# Design review: a minibinder for Corynebacterium single-stranded DNA-binding protein

The target is single-stranded DNA-binding protein from Corynebacterium.

Target sequence: MLPKTEINGNAVADWQEGVTNNGTGYINGRVACNKNRRNQSDGSWETVAAFFVNVTWWNPPQGVTLPRKGDRVQTYGELSTQQFEDKTGAHRTSSQLTAAFVRTFPKQDKPKPQGGWEQQGRAAQQSAWNAQPDDDEPPF

Starting binder sequence: SKYDLNNIAMPTTPVPGTDKVLVNLIPLRKDGDGDGDDDGDVASDLWVNIGAVPKKLANDPAYREKLYDKAKAIFKKKLAQ

The predicted pose of the binder on its target:
Amino acid sequence: MLPKTEINGNAVADWQEGVTNNGTGYINGRVACNKNRRNQSDGSWETVAAFFVNVTWWNPPQGVTLPRKGDRVQTYGELSTQQFEDKTGAHRTSSQLTAAFVRTFPKQDKPKPQGGWEQQGRAAQQSAWNAQPDDDEPPF
Amino acid sequence: SKYDLNNIAMPTTPVPGTDKVLVNLIPLRKDGDGDGDDDGDVASDLWVNIGAVPKKLANDPAYREKLYDKAKAIFKKKLAQ
């Protein structure tokens, strides 16, 4: 019987979603759990312990919020260790969680990725929508 | 960069009820955390999911090299930003 645990941490990158060939949907991502301590001499923060876990939620609800890089993530599920060899032939382990749920806490003011034109896209689209007085306007 | 893009871990997650695996790629740190050779859990905060592939392909050396090259390109873009 695998241990069940709650994991609270931050998404290391935008999570990804997909559907397998047999129709099974999923979301998958990596969560960093850090224990930080404030250095009393200079007031800086330092990481004193860390734990990383790959999380997969099979058949998530429709419309689930995908965690974006840096979002706080709360999840619960079955914890396991995968063993594998890296490119150099060294044995490595990876912690994996099969999630029962994933809850995402988006950052209050998370910007779009820097490579996008996000500062204009959403606001401009909402403005065009609100400034549209007639219902005969084509979709969009 | 603190990551060695020529040393990338490729953990996989079995897809239930299939012969496929989800492939994750995680670059290792250059200095190996200063402990020398650490065979423990991968402790990197950089990561990408390539998607689901047949398990036979994920174990094929030529295909694994293609995945490493694809991951290296992705990580180079992420680190340049």

All structures and binding effects described here are computational predictions, and none comes from experiment.

## The binder loops facing target R30 and K87

Round 1 makes W47N in the starting binder, which serves as the first parent, and the result is a large predicted loss. Binder W47 sits in a loop and lies against target N28, G29 and R30. The variant cannot be placed reliably on the target, so its contacts are unknown. A small amide probably cannot replace the broad indole ring that covers this stretch of strand.

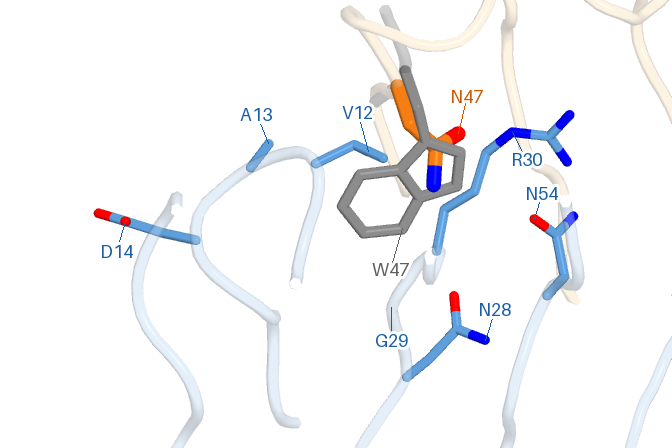
W47N, laid onto the parent's pose near target N28, G29 and R30, with the old side chain gray, the new one orange and target residues blue. Only one of the repeated predictions is pictured each time, with dashes for its possible hydrogen bonds; only those that persist from model to model count as bonds in the text.

Round 2 tries N6D, and predicted affinity is about the same. Binder loop residue 6 only grazes target K87, whether it is an amide or an acid, so the added charge seems to find little use. A new contact between binder L67 and target F140 brings no evident benefit, and the parent stays.

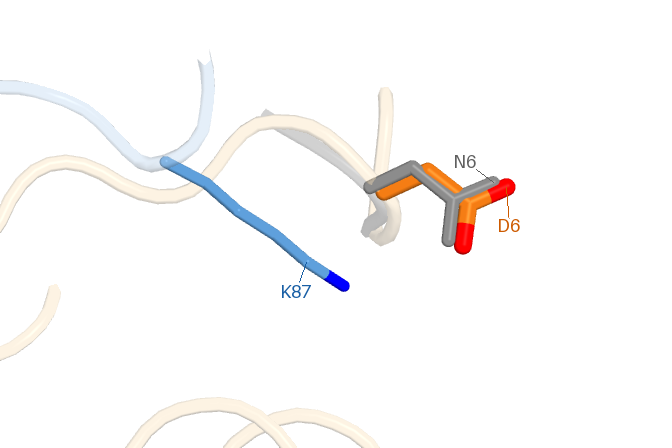
N6D beside target K87, with the parent laid onto the new pose.

In round 3, D41S+D45F is expected to hurt. Both binder loop positions are peripheral in the parent: D41 has no lasting target partner, and D45 only brushes target V12. The variant has no dependable pose, and these sparse contacts do not explain the loss. Neither change is kept.

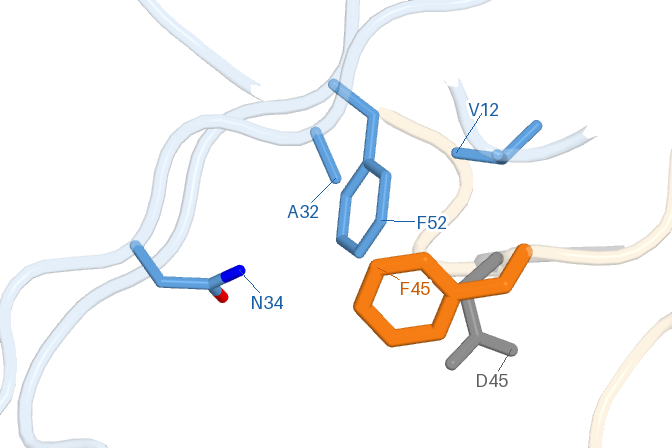
D45F, laid onto the parent's pose near target V12, A32, N34 and F52.

Round 4, V42A, leaves predicted affinity essentially level. Binder V42 scarcely reaches target R30, whereas A42 uses its backbone to hydrogen bond with R30 and the backbone of target T93. Binder N7 also gains bonds to target D86 and K87, while binder P11 comes off target F84. The new bonds may merely offset the lost packing and the cost of shedding water. The parent keeps valine.

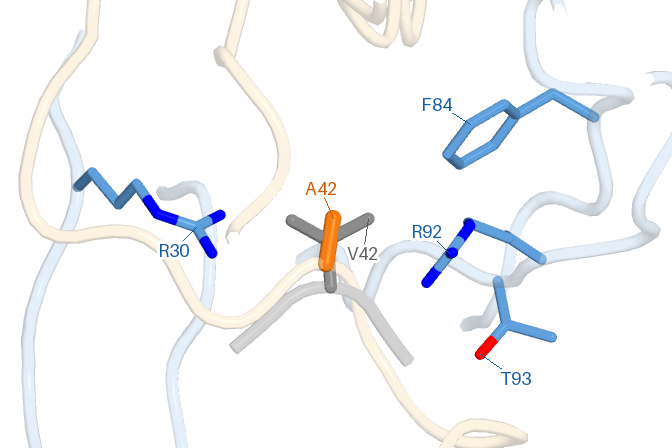
V42A among target R30, F84, R92 and T93.

## The edge at target N21 and the neighboring strands

Round 5 introduces K20L, for a predicted gain. In the parent, binder loop residue K20 rests against target N21, while the leucine makes only glancing contact with target T20, N21 and N22. No strong new interaction accounts for the result, although an uncharged side chain may be easier to hold at this edge than a lysine that prefers water. This variant becomes the parent.

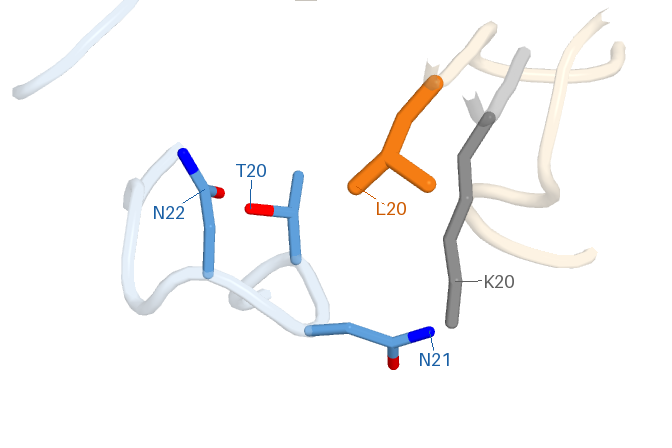
K20L next to target T20, N21 and N22.

With L20V+D37E in round 6, predicted affinity is lower. The shorter valine retains only a faint contact with target N21, and binder loop residue 37 loses its light touch on target R92. Elsewhere, binder D41 loses a salt bridge to target R92, binder W47 leaves target Q16, and binder N49 bonds to Q16 through its side chain instead of its backbone. Leucine's reach may matter, but either change could be responsible, and both are dropped.

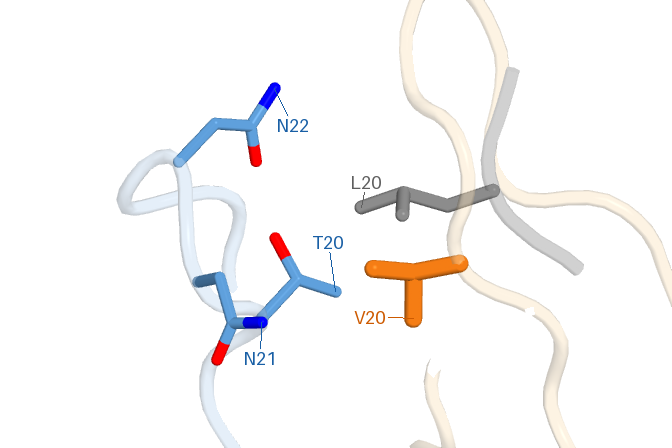
L20V next to target T20, N21 and N22.

Round 7 tests A43Y, with no appreciable predicted effect. Binder A43, in a loop, is just within reach of target R30, and the tyrosine finds no consistent partner, so its ring appears to go unused. Binder P11 gains packing against target S94, while the salt bridge from binder D41 to target R92 disappears. The parent is unchanged.

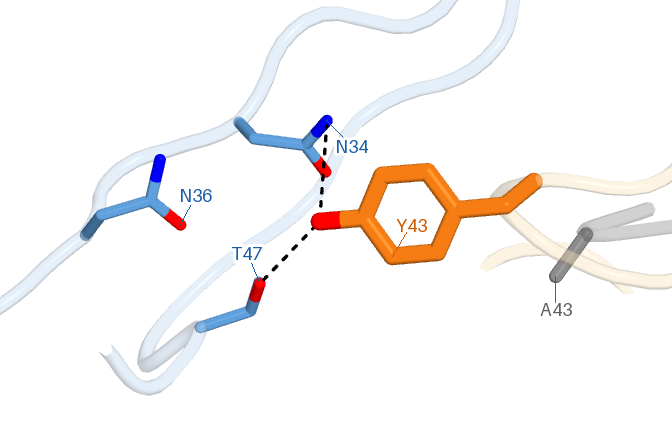
A43Y near target N34, N36 and T47, with the parent laid onto the new pose.

Round 8 combines T13P+N49D and brings a large predicted loss. In the parent, T13 on the binder's first strand hydrogen bonds to target Q96, and N49 on its third strand bonds to target Q16, Y26 and N28. No trustworthy pose emerges for the variant. Proline removes a backbone NH and can distort a strand, while aspartate replaces an amide donor with a negative charge. Either could do the damage, and the pair is discarded.

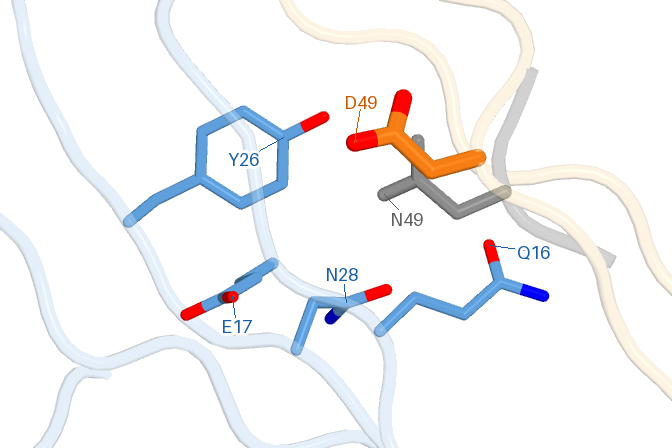
N49D, laid onto the parent's pose near target Q16, E17, Y26 and N28.

## The binder's aspartate-rich loop and the target's N28–R30 strand

In round 9, V42D+A52P is expected to help. Where binder V42 only skims target R30, D42 forms a salt bridge with it and both hydrogen bonds to and packs against target S94. Its backbone also bonds to target R30 and T93. Binder loop residue 52 trades packing on target T20 for light contact with T20 and Y26. Binder N7 engages target D86 and K87, while the links from binder N24 to target N28 and from binder D41 to target R92 are among those lost.

V42A makes similar backbone and N7 contacts without a predicted gain, which points to the carboxylate as the useful addition, though a contribution from P52 cannot be excluded. Both changes pass into the new parent.

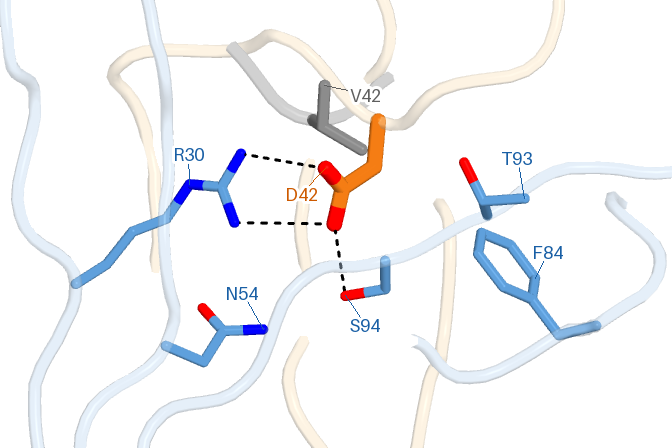
V42D among target R30, N54, F84, T93 and S94.

Round 10 applies W47N to this parent, and predicted affinity falls. Binder W47 spans target Q16, N28, G29 and R30, but asparagine reaches only R30. Binder G51 and P52 pick up contacts with target Y26, and binder T12 loses its backbone bond to target Q96. The new contacts apparently cannot make up for the missing ring, and tryptophan stays.

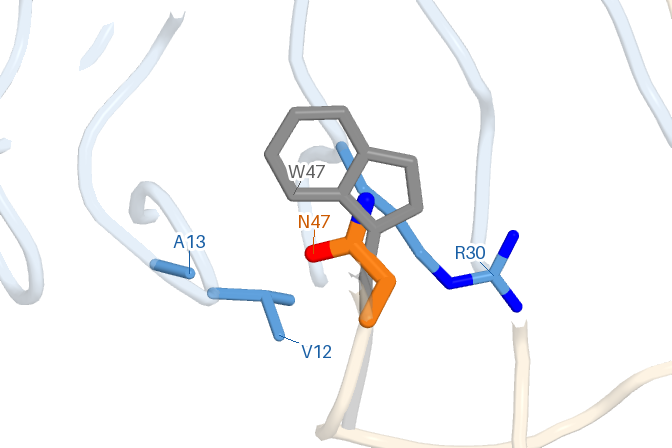
W47N near target V12, A13 and R30, with the parent laid onto the new pose.

Round 11 makes D35G+D39G, and predicted affinity is higher. Neither binder aspartate has a stable target contact in the parent. G35 still has none, but G39 forms a backbone-to-backbone hydrogen bond with target H91. Glycine may let the loop bend into line with that strand, and removing acids may ease repulsion within the loop. The separate effects are unknown, and both changes are carried forward.

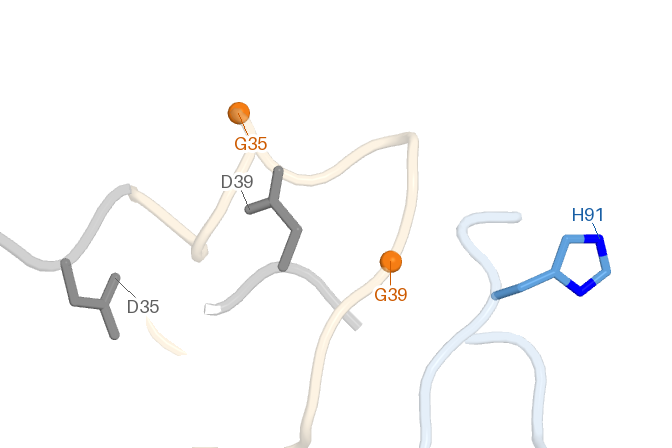
D35G+D39G with target H91, the parent laid onto the new pose.

A43Y+N49T, in round 12, gives a large predicted loss. In this parent, binder A43 nestles against target F52, while binder N49 bonds to target N28 through its side chain and to target Q16 through its backbone. The variant's placement is too uncertain to assign contacts. A43Y is neutral in round 7, which casts suspicion on N49T, but the alanine now has different surroundings. The parent stands.

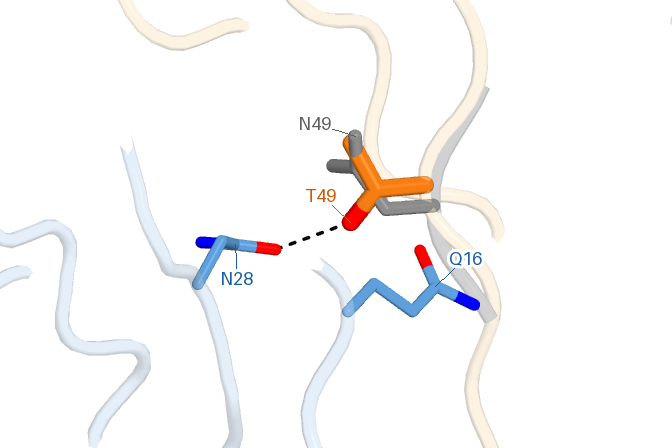
N49T beside target Q16 and N28.

Round 13 pairs D42V+W47N, and predicted affinity is far lower. Binder V42 keeps the backbone bonds to target R30 and T93 and packs against target F84 and R92, but loses the R30 salt bridge and the bond to target S94. Binder N47 again touches only R30, and binder N7 loses its bonds to target D86 and K87. Both changes remove plausible anchors, so the loss cannot be apportioned, and neither is adopted.

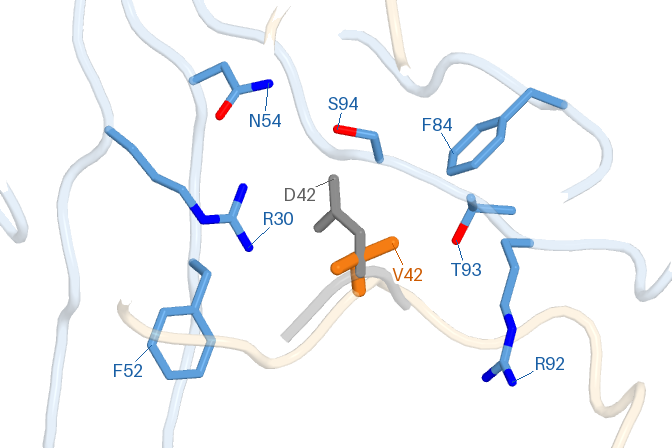
D42V among target R30, F84, R92, T93 and S94.

In round 14, N49T alone is expected to hurt badly. Binder T49 preserves the backbone bond to target Q16 as well as the hydrogen bond and packing with target N28. Binder W47 gains contact with target A13, and binder E65 loses its salt bridge to target K87. The local contacts do not explain so large a loss, though the branched threonine may meet N28 with poorer geometry. Asparagine stays, and N49T could be enough to account for round 12.

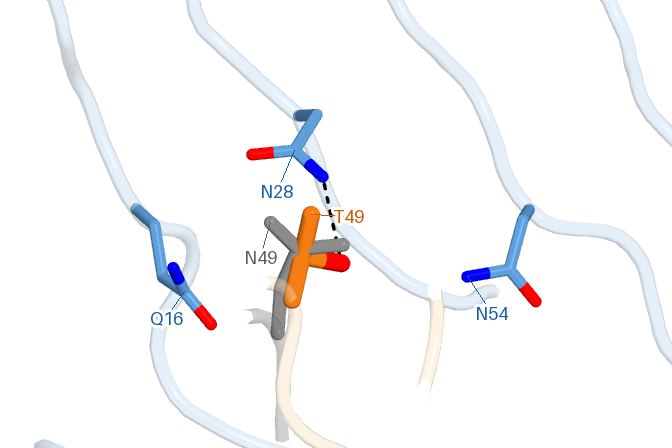
N49T with target Q16, N28 and N54.

Round 15 brings S44L+K70L and a steep predicted loss. Binder loop residue S44 hydrogen bonds through its backbone to target R30, whereas L44 merely brushes target V12. On the binder's second helix, position 70 goes from no regular contact to packing against target F140. The binder shifts, with its D45 gaining a salt bridge to target K69 and its N7 losing the bonds to target D86 and K87. The bulkier residue 44 may unseat the loop, but it is not tested alone. Both changes are set aside.

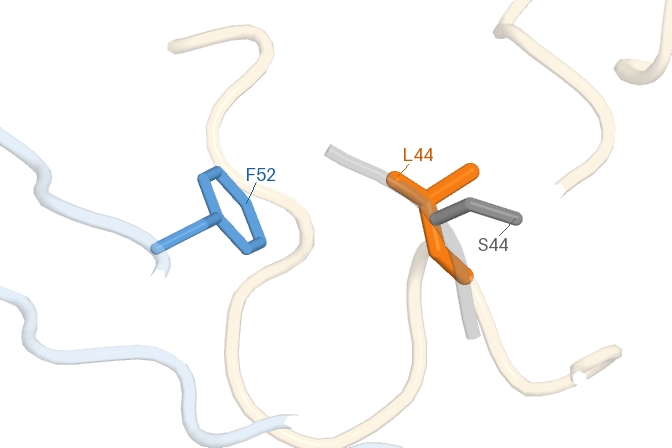
S44L near target F52, with the parent laid onto the new pose.

Round 16 returns to W47N, now alongside the added glycines, and predicted affinity drops sharply. Binder N47 holds on to target R30 but gives up target Q16, N28 and G29, while binder N24 switches from packing against target N54 to hydrogen bonding with it. Losses on three different parents suggest that the indole's broad coverage matters however the nearby loop is arranged. The change is rejected, and it could explain round 13 without any contribution from D42V.

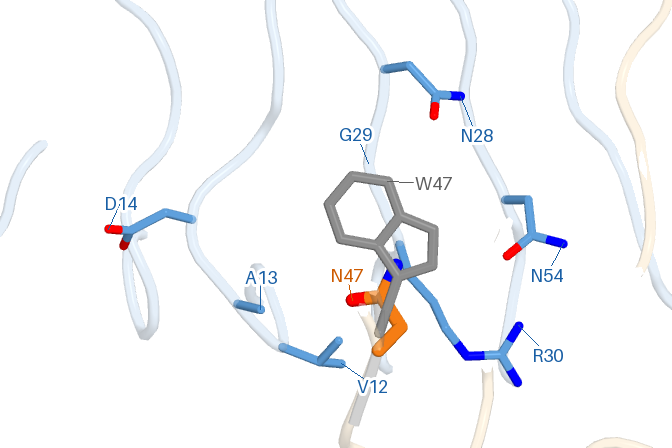
W47N with target A13, N28, G29, R30 and N54.

## The binder's second helix and the target's K87–Q96 segment

Round 17 tries D41V+K66W, for a large predicted loss. Binder helix position 66 has no persistent target contact as either residue. In the loop, the backbone bond of binder residue 41 moves from target R92 to target R30. Binder D42 loses its salt bridge and backbone bond to R30, and binder G40 separates from target T93. A loop pulled out of register by the valine is a reasonable reading, although an indirect effect of W66 remains possible. The parent is retained.

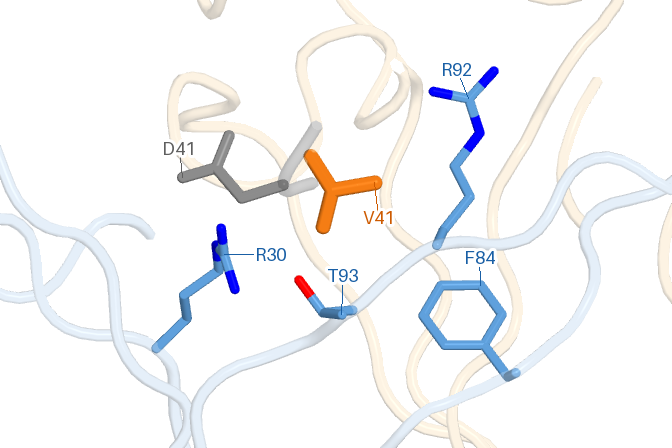
D41V among target R30, F84, R92 and T93, with the parent laid onto the new pose.

With T13N+K70I in round 18, predicted affinity is much lower. Binder T13 both packs against and hydrogen bonds to target Q96, whereas N13 bonds to target T56 instead. Binder residue 70 has no settled partner before or after. The pose moves, and although binder D41 gains contacts with target R92 and T93, binder N7 and L28 lose contacts with target D86, and binder G40 loses its bond to T93. Threonine, which favors strands, may help set the binder's alignment, but K70I is not ruled out. Neither change is kept.

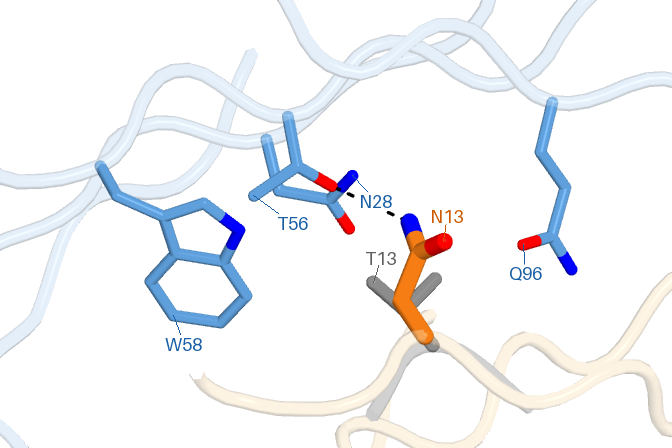
T13N among target N28, T56, W58 and Q96.

Round 19 makes Y68Q, which yields a predicted gain. On the binder's second helix, Y68 lies against target K87, while glutamine touches it only lightly. The contacts alone do not explain the benefit. A smaller polar side chain may leave K87 better placed for binder N7 and E65, which also engage it. The change is carried forward.

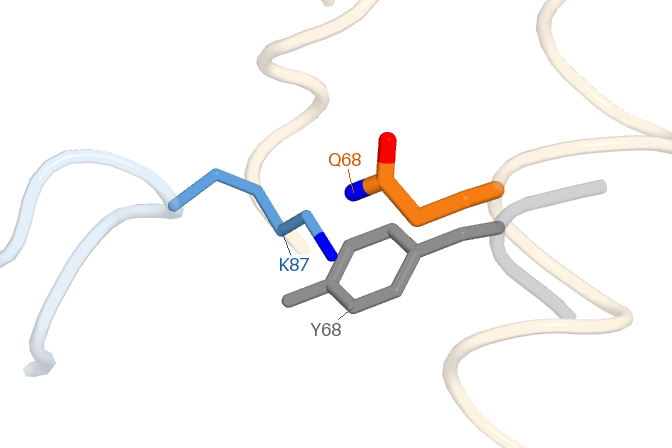
Y68Q beside target K87.

## The whole interface

The best design is the one from round 19. It carries K20L+D35G+D39G+V42D+A52P+Y68Q, and its predicted affinity is far higher than that of the starting binder, with a confidently modelled interface.

Final binder sequence: SKYDLNNIAMPTTPVPGTDLVLVNLIPLRKDGDGGGDDGGDDASDLWVNIGPVPKKLANDPAYREKLQDKAKAIFKKKLAQ

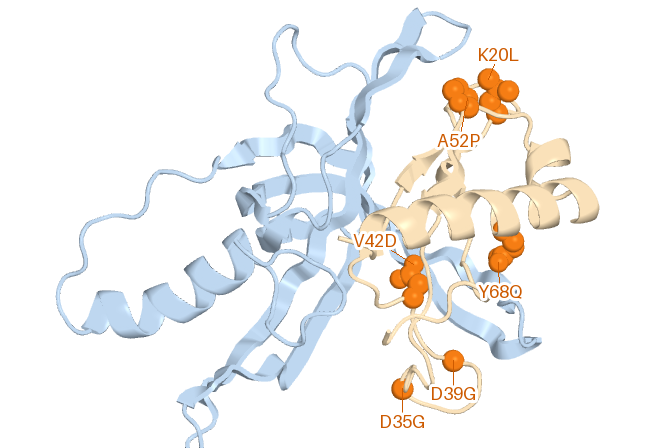
The final complex, with the target pale blue, the binder pale orange and the side chains that differ from the start as orange spheres.

The predictions favor a binder that covers the target's N28–R30 strand with a broad aromatic ring and well-placed polar groups. The clearest preferences, each supported by a lone change, are tryptophan over asparagine at binder position 47 and asparagine over threonine at 49. Aspartate also appears favored at binder position 42, where it meets target R30 and S94, although that evidence comes from paired changes.

Around these anchors, the predictions favor a loop whose backbone can follow target H91–T93, with glycines at binder positions 35 and 39 and with D41 and S44 retained. Binder T13 appears worth keeping against target Q96. At the edges, leucine is preferred to lysine at binder position 20, and glutamine to tyrosine at 68. Binder V15, P16 and L22 supply nonpolar packing against target W58 in the model, but remain untested.

The predictions argue against shrinking binder W47, and against replacing N49 even with a residue that seems to keep its contacts. Less directly, they disfavor branched hydrophobic residues at binder positions 41 and 44, and they give no reason to add large aromatic side chains where the target offers no partner.